Researcher: The target is bacterial phospholipase D, and the binder is an antibody Fv, numbered sequentially along each chain shown.
Target sequence: MAPATDMPQLVIDAEHFTRVVSQGILQAKLSIDIATADFKAMLVPDGGGRRAVSIVRVLEKLARRGVEIRLLHAGTPSSAALVDLKRALPEKLTIRRCPRLHAKAVIIDCAWMYLGSANLTGAGLGAKGQGRRNFEWGICTTWPALIDGVLEQFNALWEGHRCTDCRRKDICPVPLEEPEL
Starting VH and VL: VH: DVQLQESGPSLVKPSQTLSLTCSVTGDSVTNYHWSWIRKFPGNRLEYMGYVYDPEDTFYNPSLKSRISITRDTSKNQYYLDLNSVTTEDTATYYCANRSPDYWGQGTLVTVSA VL: DIVLTQSPATLSVTPGNSVSLSCRASQSRNSIFHWYQQKSHESPRLLIKFASSRLSGIPSRFSGSGSGTDFTLSINSVETEDFGMYFCQQRTVYLSTFGGGTKLEIK

Modelled complex:
């Protein structure tokens, strides 16, 4: 249930892991749409256990449970993320790349959104300690008009609607498609 | 590959309970949310609800007082119970995952006196 | 309650011609939208996710478009294997709603 507030709430530094990952991604029941400029094998502590797992593994589990997940990224994934991506991904987890993407957003169940500075990385959204994490600022909101606006932009990139007039095709070796492994 | 197979009666009398079983093979029943979907004569589809565990279960409000969907992890099965059926419950019943993208073959259940 | 209205109910077409199938949702918020095909005596088959993303193995003659409350499935140059029922689906956190279907049949 979304709160009755239509005011965005500020998300600062370490709050990103709690608000976006623990209370957002891990609780998804319908869909997750992620826009990130940088994509690394972020570790997510197991809340009930003593070990941490890769964000890719977390997304795989959610996708097998029926959550539709779209991950749109810009940069080449880290070597650790590529190792995870070499495994067969479930059908409901789809990853596409647009080198021009610089937005950072996480939309959960089409009903909750983070929009801010943090990438899908340990230092951004992850649980790295205070001395190692980035300074990150953002907002979260349940306001439908804002979420729909960002989804419209996300979908346009996801479907390649911006590729016709793109002037960076020379640095985009694969048209907007799933990453090749 | 996940495979789903419905089993149960093909004929049920009005006012009785329709009970169906879905057998899941190829993966654990614990790995997915599991649904029942029915197709009426005339091709209309109705999503009936899903089960994951007792605390994460949903029933279509149109069926809420009559429907129960449960899971048995030891048998790798899940079940539909639909109480107080009428001839309007005549349909082909499908088990499916929640999306759905895995579907059973469907089983026709006729409700008639 | 979400209602999906598909039109037309039946669409007769000569193979080789192109068609469009319409689906209108009464609401669009907090939901995702899919298209299914069901041929006679088969279970439904997912064709298109998120209104426009074709699944692997679906021929390129199928395309989906639309957003908000108005969605279209287009089939360029219909082939004989394409005849059957087409359903739209709107999925929310708890409930899925299906349209009434469009029957695509040979003219």
């Amino acid at each position: 249930m979304a709160p009755a507030t239509d005011m965005p709430q500020l998300v600062i530094d370490a709050e990103h892991f709690t608000r976006v990952v623990s209370q957002g991604i891990l609780q998804a029941k319908l869909s997750i749409d992620i826009a990130t400029a940088d994509f690394k094998a972020m570790l997510v502590p197991d809340g009930g256990g003593r070990r941490a797992v890769s964000i890719v593994r977390v997304l795989e589990k959610l996708a097998r449970r029926g959550v539709e997940i779209r991950l749109l990224h810009a940069g080449t994934p880290s070597s650790a993320a590529l190792v995870d991506l070499k495994r067969a991904l479930p059908e409901k987890l789809t990853i596409r790349r647009c080198p021009r993407l610089h937005a950072k957003a996480v939309i959960i169940d089409c009903a909750w959104m983070y929009l801010g500075s943090a990438n899908l990385t340990g230092a951004g959204l992850g649980a790295k300690g205070q001395g190692r994490r980035n300074f990150e600022w953002g907002i979260c909101t349940t306001w439908p008009a804002l979420i729909d606006g960002v989804l419209e932009q996300f979908n346009a990139l996801w479907e390649g609607h911006r590729c016709t007039d793109c002037r960076r095709k020379d640095i985009c070796p694969v048209p907007l498609e799933e990453p090749e492994l | 590959d996940v495979q789903l197979q419905e089993s149960g009666p093909s004929l049920v009398k009005p006012s009785q309970t329709l009970s169906l079983t879905c057998s899941v093979t190829g993966d654990s029943v614990t790995n997915y949310h599991w649904s029942w979907i029915r197709k009426f004569p005339g091709n209309r589809l109705e999503y009936m609800g899903y089960v994951y565990d007792p605390e994460d279960t949903f029933y279509n409000p149109s069926l809420k007082s009559r429907i129960s969907i449960t899971r048995d992890t030891s048998k790798n099965q899940y079940y539909l119970d639909l109480n107080s059926v009428t001839t309007e419950d005549t349909a082909t019943y499908y088990c499916a995952n929640r999306s759905p993208d895995y579907w059973g073959q469907g089983t026709l259940v006729t409700v008639s006196a | 309650d979400i209602v999906l209205t598909q039109s037309p109910a039946t669409l007769s077409v000569t193979p080789g011609n192109s068609v469009s199938l319409s689906c209108r949702a009464s609401q669009s918020r907090n939901s995702i939208f899919h298209w299914y095909q069901q041929k006679s005596h088969e279970s439904p088959r997912l064709l298109i996710k998120f209104a426009s993303s074709r699944l692997s193995g679906i021929p390129s003659r199928f395309s989906g478009s639309g957003s908000g409350t108005d969605f279209t499935l287009s089939i360029n140059s219909v082939e004989t294997e394409d005849f059957g029922m087409y359903f739209c689906q709107q999925r929310t956190v708890y409930l899925s709603t299906f349209g009434g279907g469009t029957k695509l049949e040979i003219k």
Structures and binding effects alike are predictions, obtained by scoring interfaces that a model generates; nothing here is measured. The first trial joins VH D101L + VL N30H. What do the old residues touch, and what happens?

Modeller: Neither D101 in CDR-H3 nor N30 in CDR-L1 can be assigned contacts, because the starting design has no reliably modelled pose. The pair is predicted to impair binding, so the start remains the parent. L101 and H30 have no dependable placement either. D101L swaps a negative charge for a greasy side chain and N30H adds a ring, but the contacts don't explain the result or separate the two mutations.

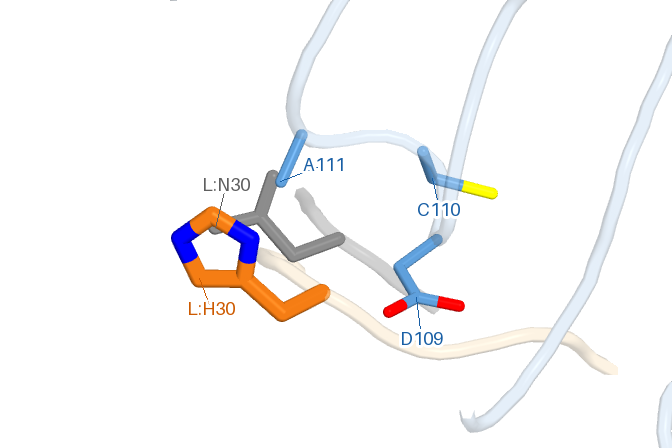
VL N30H with the target's D109, C110 and A111; the old side chain is gray, the new one orange and the target's residues blue. Here and below, any dashes link polar atoms that lie close in one sampled model; the text follows the consensus of the predictions, so the two can differ.

Researcher: Next is VH H33W, in CDR-H1. H33 also lacks a trustworthy pose in the parent. Does a larger aromatic ring change anything?

Modeller: Considerably: it is predicted to be highly advantageous, and the mutant becomes the parent. W33 now lies against the target's K29, R65 and V67. A likely reason is that its broad aromatic face covers the aliphatic parts of those side chains better than histidine can.

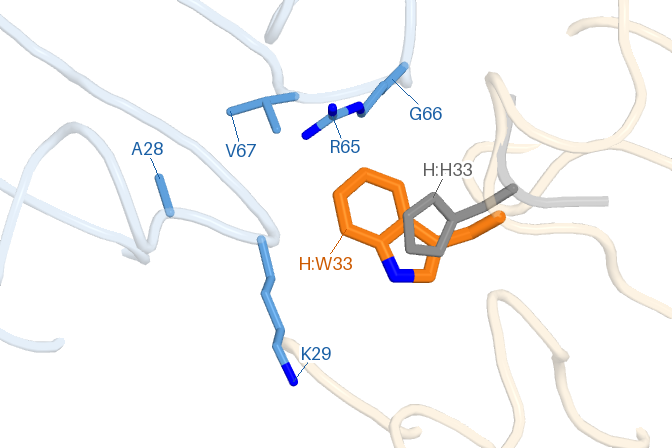
VH H33W beside the target's A28, K29, R65, G66 and V67.

Researcher: Now VL I32V, in CDR-L1. In the parent, I32 rests against the target's L30 and E68. Can it lose one carbon?

Modeller: Predicted affinity falls sharply, and the parent is kept. V32 has no reliable contacts to describe. Valine offers less hydrophobic surface to L30, which may be part of the cause, though so large a drop from so small a change isn't fully explained.

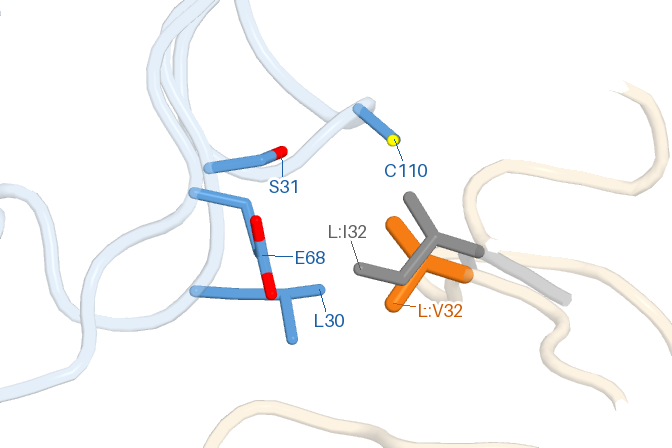
VL I32V near the target's L30, S31, E68 and C110.

Researcher: The next trial pairs VH Y52F + VL T92D. Y52, in CDR-H2, hydrogen-bonds to the target's R65 and lies against it; T92, in CDR-L3, only grazes L30. What do they do together?

Modeller: The double mutant is expected to be a much weaker binder, so it is not carried forward. F52 keeps just a slight contact with R65, while D92 still grazes L30. Losing the tyrosine hydroxyl, and with it the hydrogen bond, plausibly hurts, but the trial can't divide the blame between the two mutations.

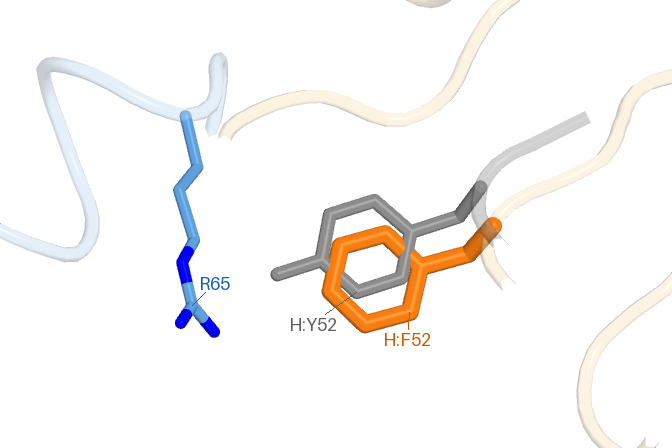
VH Y52F and the target's R65.

Researcher: VL F50I comes next. F50, in CDR-L2, covers parts of the target's E68 and R70. Does that spot need an aromatic ring?

Modeller: Apparently not: the mutation is predicted to be tolerated, with essentially no change, and the parent stays. I50 covers the same two residues, probably because it is still a sizeable hydrophobic side chain. Nearby, VL S53 loses a hydrogen bond to the target's E159, without a visible penalty in the prediction.

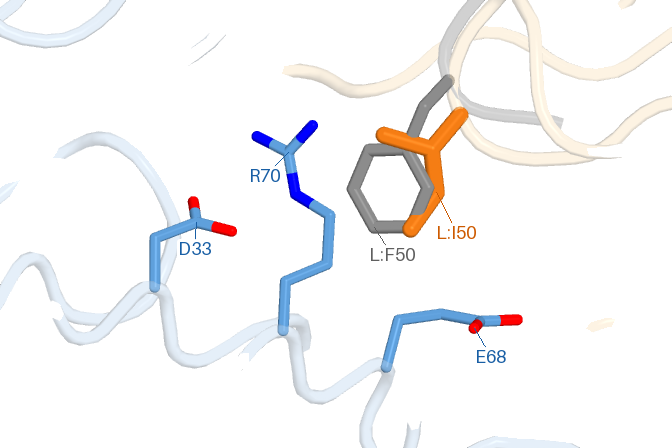
VL F50I with the target's D33, E68 and R70.

Researcher: What about reversing a charge with VL R29E? R29, in CDR-L1, lies against the target's P144.

Modeller: That is predicted to be severely damaging, and the parent is retained. E29 ends up close to the target's D148, another acid. Repulsion between the two negative charges is the likely problem.

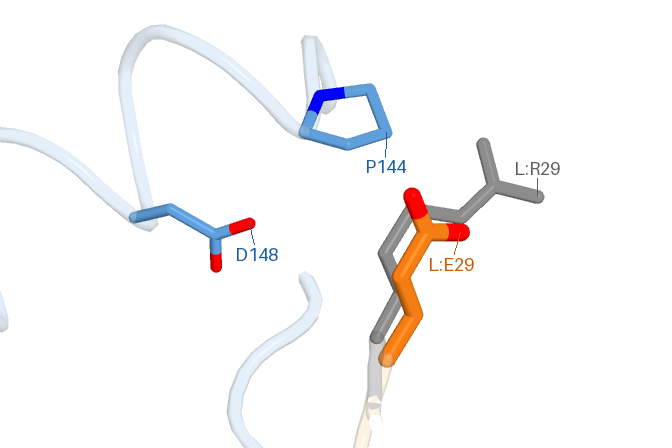
VL R29E near the target's P144 and D148.

Researcher: The next trial takes two light-chain mutations, VL N30V + T92L. N30 sits against the target's A111, and T92 grazes L30. Would greasier side chains help?

Modeller: Not in the prediction, where binding is strongly impaired; the parent is unchanged. Neither V30 nor L92 has a dependable pose. Valine gives up asparagine's polar group, which may matter, but the contacts can't show why the pair fails or which mutation is responsible.

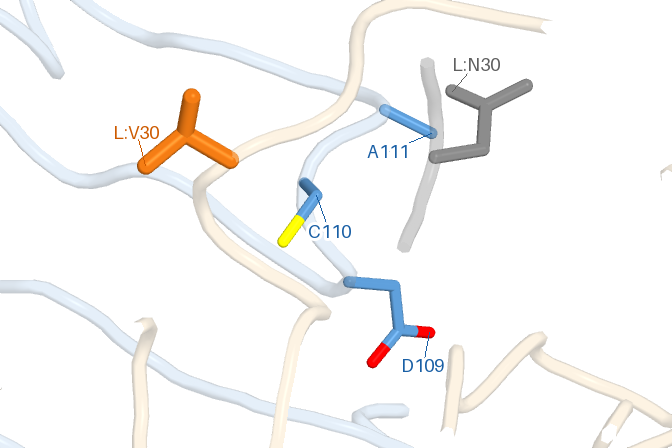
VL N30V, laid onto the earlier design's pose, with the target's D109, C110 and A111.

Researcher: Then VH S99G + VL Y94E. S99, in CDR-H3, lightly meets the target's G66 and K92, while Y94, in CDR-L3, brushes K29. What follows?

Modeller: Predicted affinity rises, and this double mutant becomes the parent. G99 grazes only K92, and E94 has no steady contact. The gains lie elsewhere: VH D56 forms a salt bridge with the target's R65, VL H34 rests on E68, and the side chain of VL R91 hydrogen-bonds to the backbone of G66. In exchange, W33 leaves K29 and V67, and Y52 no longer lies against R65. The new pairing of opposite charges may outweigh those losses, but neither mutation can claim the credit.

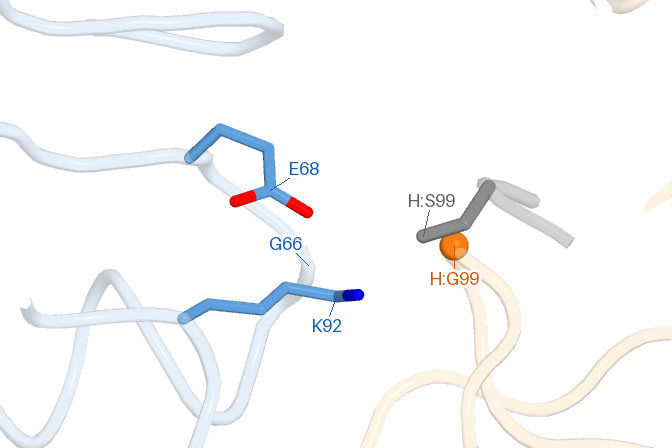
VH S99G with the target's G66, E68 and K92.

Researcher: Next, VH R98I + VL N30G. R98, in CDR-H3, hydrogen-bonds through its side chain to the backbones of the target's K29 and R65 and rests on G66, despite R65's like charge. N30 still sits against A111. Can both be simplified?

Modeller: The pair is predicted to be very damaging, so the parent stands. The pose shifts: I98 rests on L30, and G30 makes only slight contacts around D109 to A111, P144 and D148. VH Y32 moves from R64 to R65, W33 regains K29 and Y52 regains a hydrogen bond to R65, but D56 loses its salt bridge and VL I32 leaves E68. Isoleucine cannot replace arginine's side-chain hydrogen bonds, a plausible cause, though N30G may contribute too.

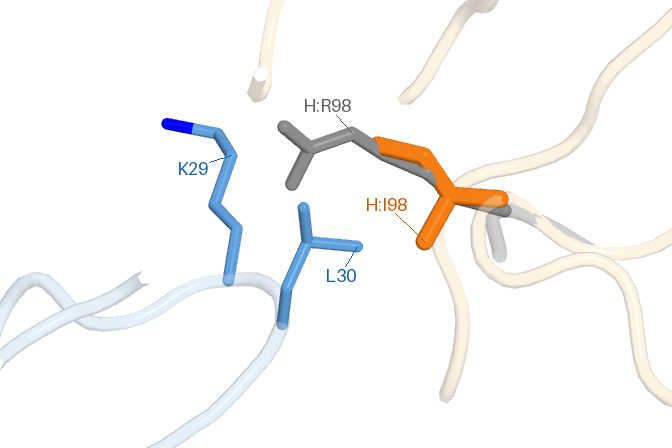
VH R98I with the target's K29 and L30, the old binder laid onto the new pose.

Researcher: VH P100E is next. P100, also in CDR-H3, just grazes the target's K92. Would an acid pair with that lysine?

Modeller: No salt bridge appears, and the mutation is predicted to be neutral, leaving the parent in place. E100 still only grazes K92. The backbone of G99 gains a hydrogen bond to K92 and VL K49 gains one to T94, while D56 loses its salt bridge with R65. These gains and losses may roughly cancel.

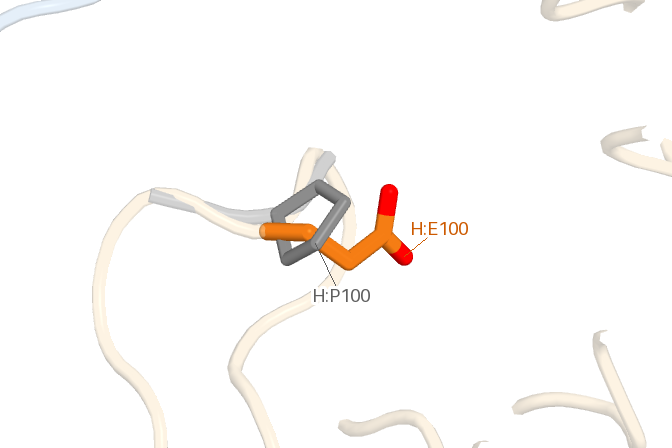
VH P100E, with no target residue close enough to be drawn.

Researcher: What if the neighbouring glycine grows, as VH G99L? At present G99 makes only a slight contact with the target's K92.

Modeller: The mutant is expected to be a far weaker binder, and the parent is kept. L99 has no reliable pose. The likely issue is size: the position accommodates serine or glycine, but a bulky leucine may not fit.

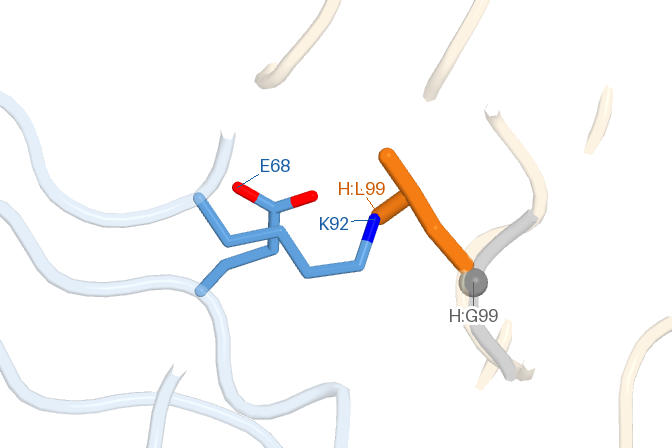
VH G99L, laid onto the earlier design's pose, with the target's E68 and K92.

Researcher: Now VL R91Q, in CDR-L3. R91 lies along the target's L30 and its side chain hydrogen-bonds to the backbone of G66, though K92's like charge is close. Does removing the charge relieve anything?

Modeller: Any relief is not enough: the mutation is predicted to impair binding greatly, and the parent remains. Q91 has no confident placement. Glutamine is polar but shorter, so it may fail to keep both the contact with L30 and the hydrogen bond.

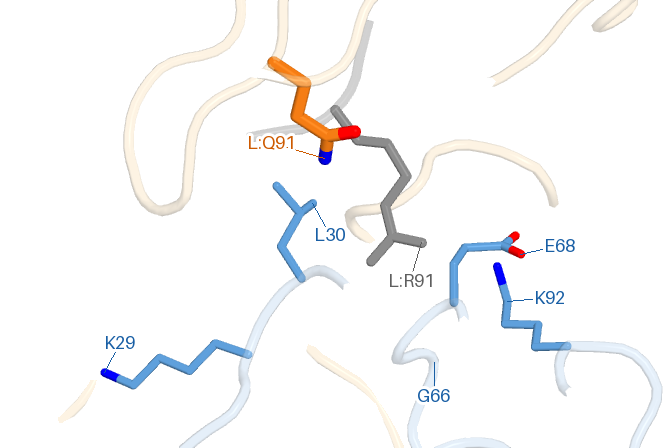
VL R91Q with the target's K29, L30, G66, E68 and K92.

Researcher: Back to CDR-L2 with VL F50Y. F50 still covers E68 and R70 of the target. Does a hydroxyl add anything?

Modeller: It adds a contact but no predicted gain; the mutation is tolerated and the parent stays. Y50 keeps both neighbours, and its side chain hydrogen-bonds to the backbone of E68. The cost of burying a polar hydroxyl may offset that bond.

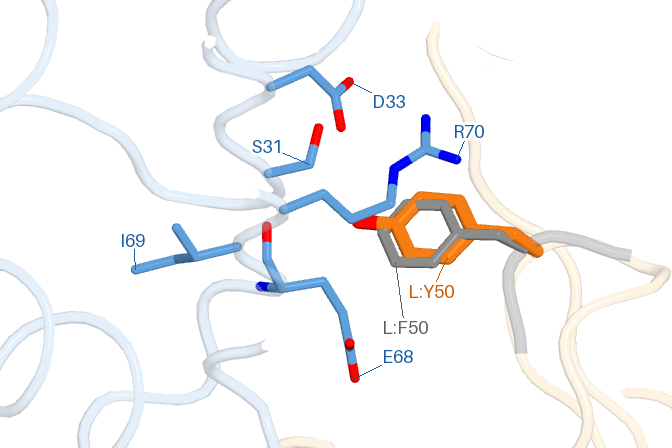
VL F50Y with the target's S31, D33, E68, I69 and R70.

Researcher: And VH W33A? In the current parent, W33 touches only the target's R65. Can the large ring go?

Modeller: Yes, it is predicted to be advantageous, and the mutant becomes the new parent. A33 still touches R65, and its backbone hydrogen-bonds to the backbone of R64. Y52 again lies against R65, and VH D101 rests on K92, though close to the like-charged E68. The smaller side chain probably allows a closer fit here.

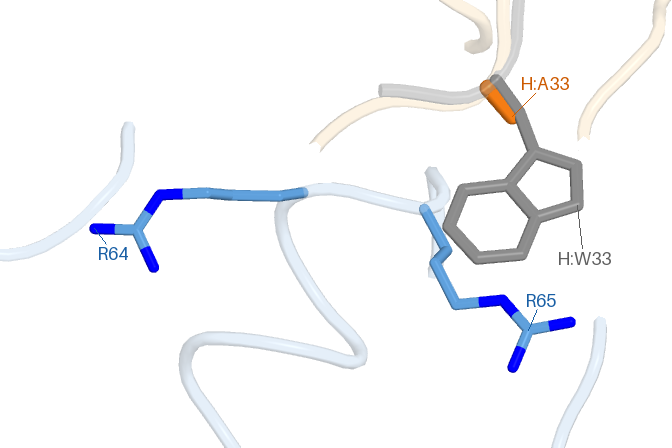
VH W33A with the target's R64 and R65.

Researcher: Which design is best overall, and what does this target want from a binder?

Modeller: The last parent is the best, and is predicted to bind far better than the start. It carries VH H33A + S99G and VL Y94E.
Final VH and VL: VH: DVQLQESGPSLVKPSQTLSLTCSVTGDSVTNYAWSWIRKFPGNRLEYMGYVYDPEDTFYNPSLKSRISITRDTSKNQYYLDLNSVTTEDTATYYCANRGPDYWGQGTLVTVSA VL: DIVLTQSPATLSVTPGNSVSLSCRASQSRNSIFHWYQQKSHESPRLLIKFASSRLSGIPSRFSGSGSGTDFTLSINSVETEDFGMYFCQQRTVELSTFGGGTKLEIK

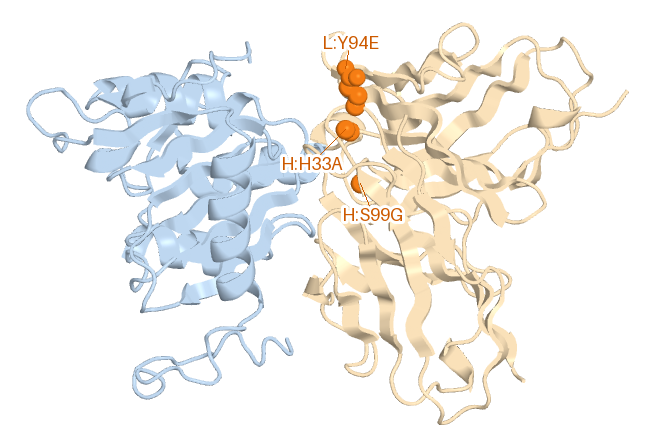
The whole final complex, with the target pale blue, the binder pale orange and the side chains that differ from the start as orange spheres.

The predictions favor acids facing the target's basic patch: VH D56 bridges K29 and R65, and D101 bridges K92. Beside them, keep Y52 against R65 and R98 for its hydrogen bonds to backbone, though both were tested only in pairs. Position 33 depends on context: tryptophan improves on histidine early, alanine on tryptophan later. Keep position 99 small; position 100 tolerates proline or glutamate.

On VL, I32 covers L30 and E68, and R91 joins L30 to the backbone of G66; conservative swaps at either are predicted to be costly. Position 50 needs a sizeable hydrophobic or aromatic side chain over E68 and R70, while K49 pairs with E68. N30 is best left alone, since every trial replacing it does worse, always with a second mutation. Avoid an acid at position 29, near D148.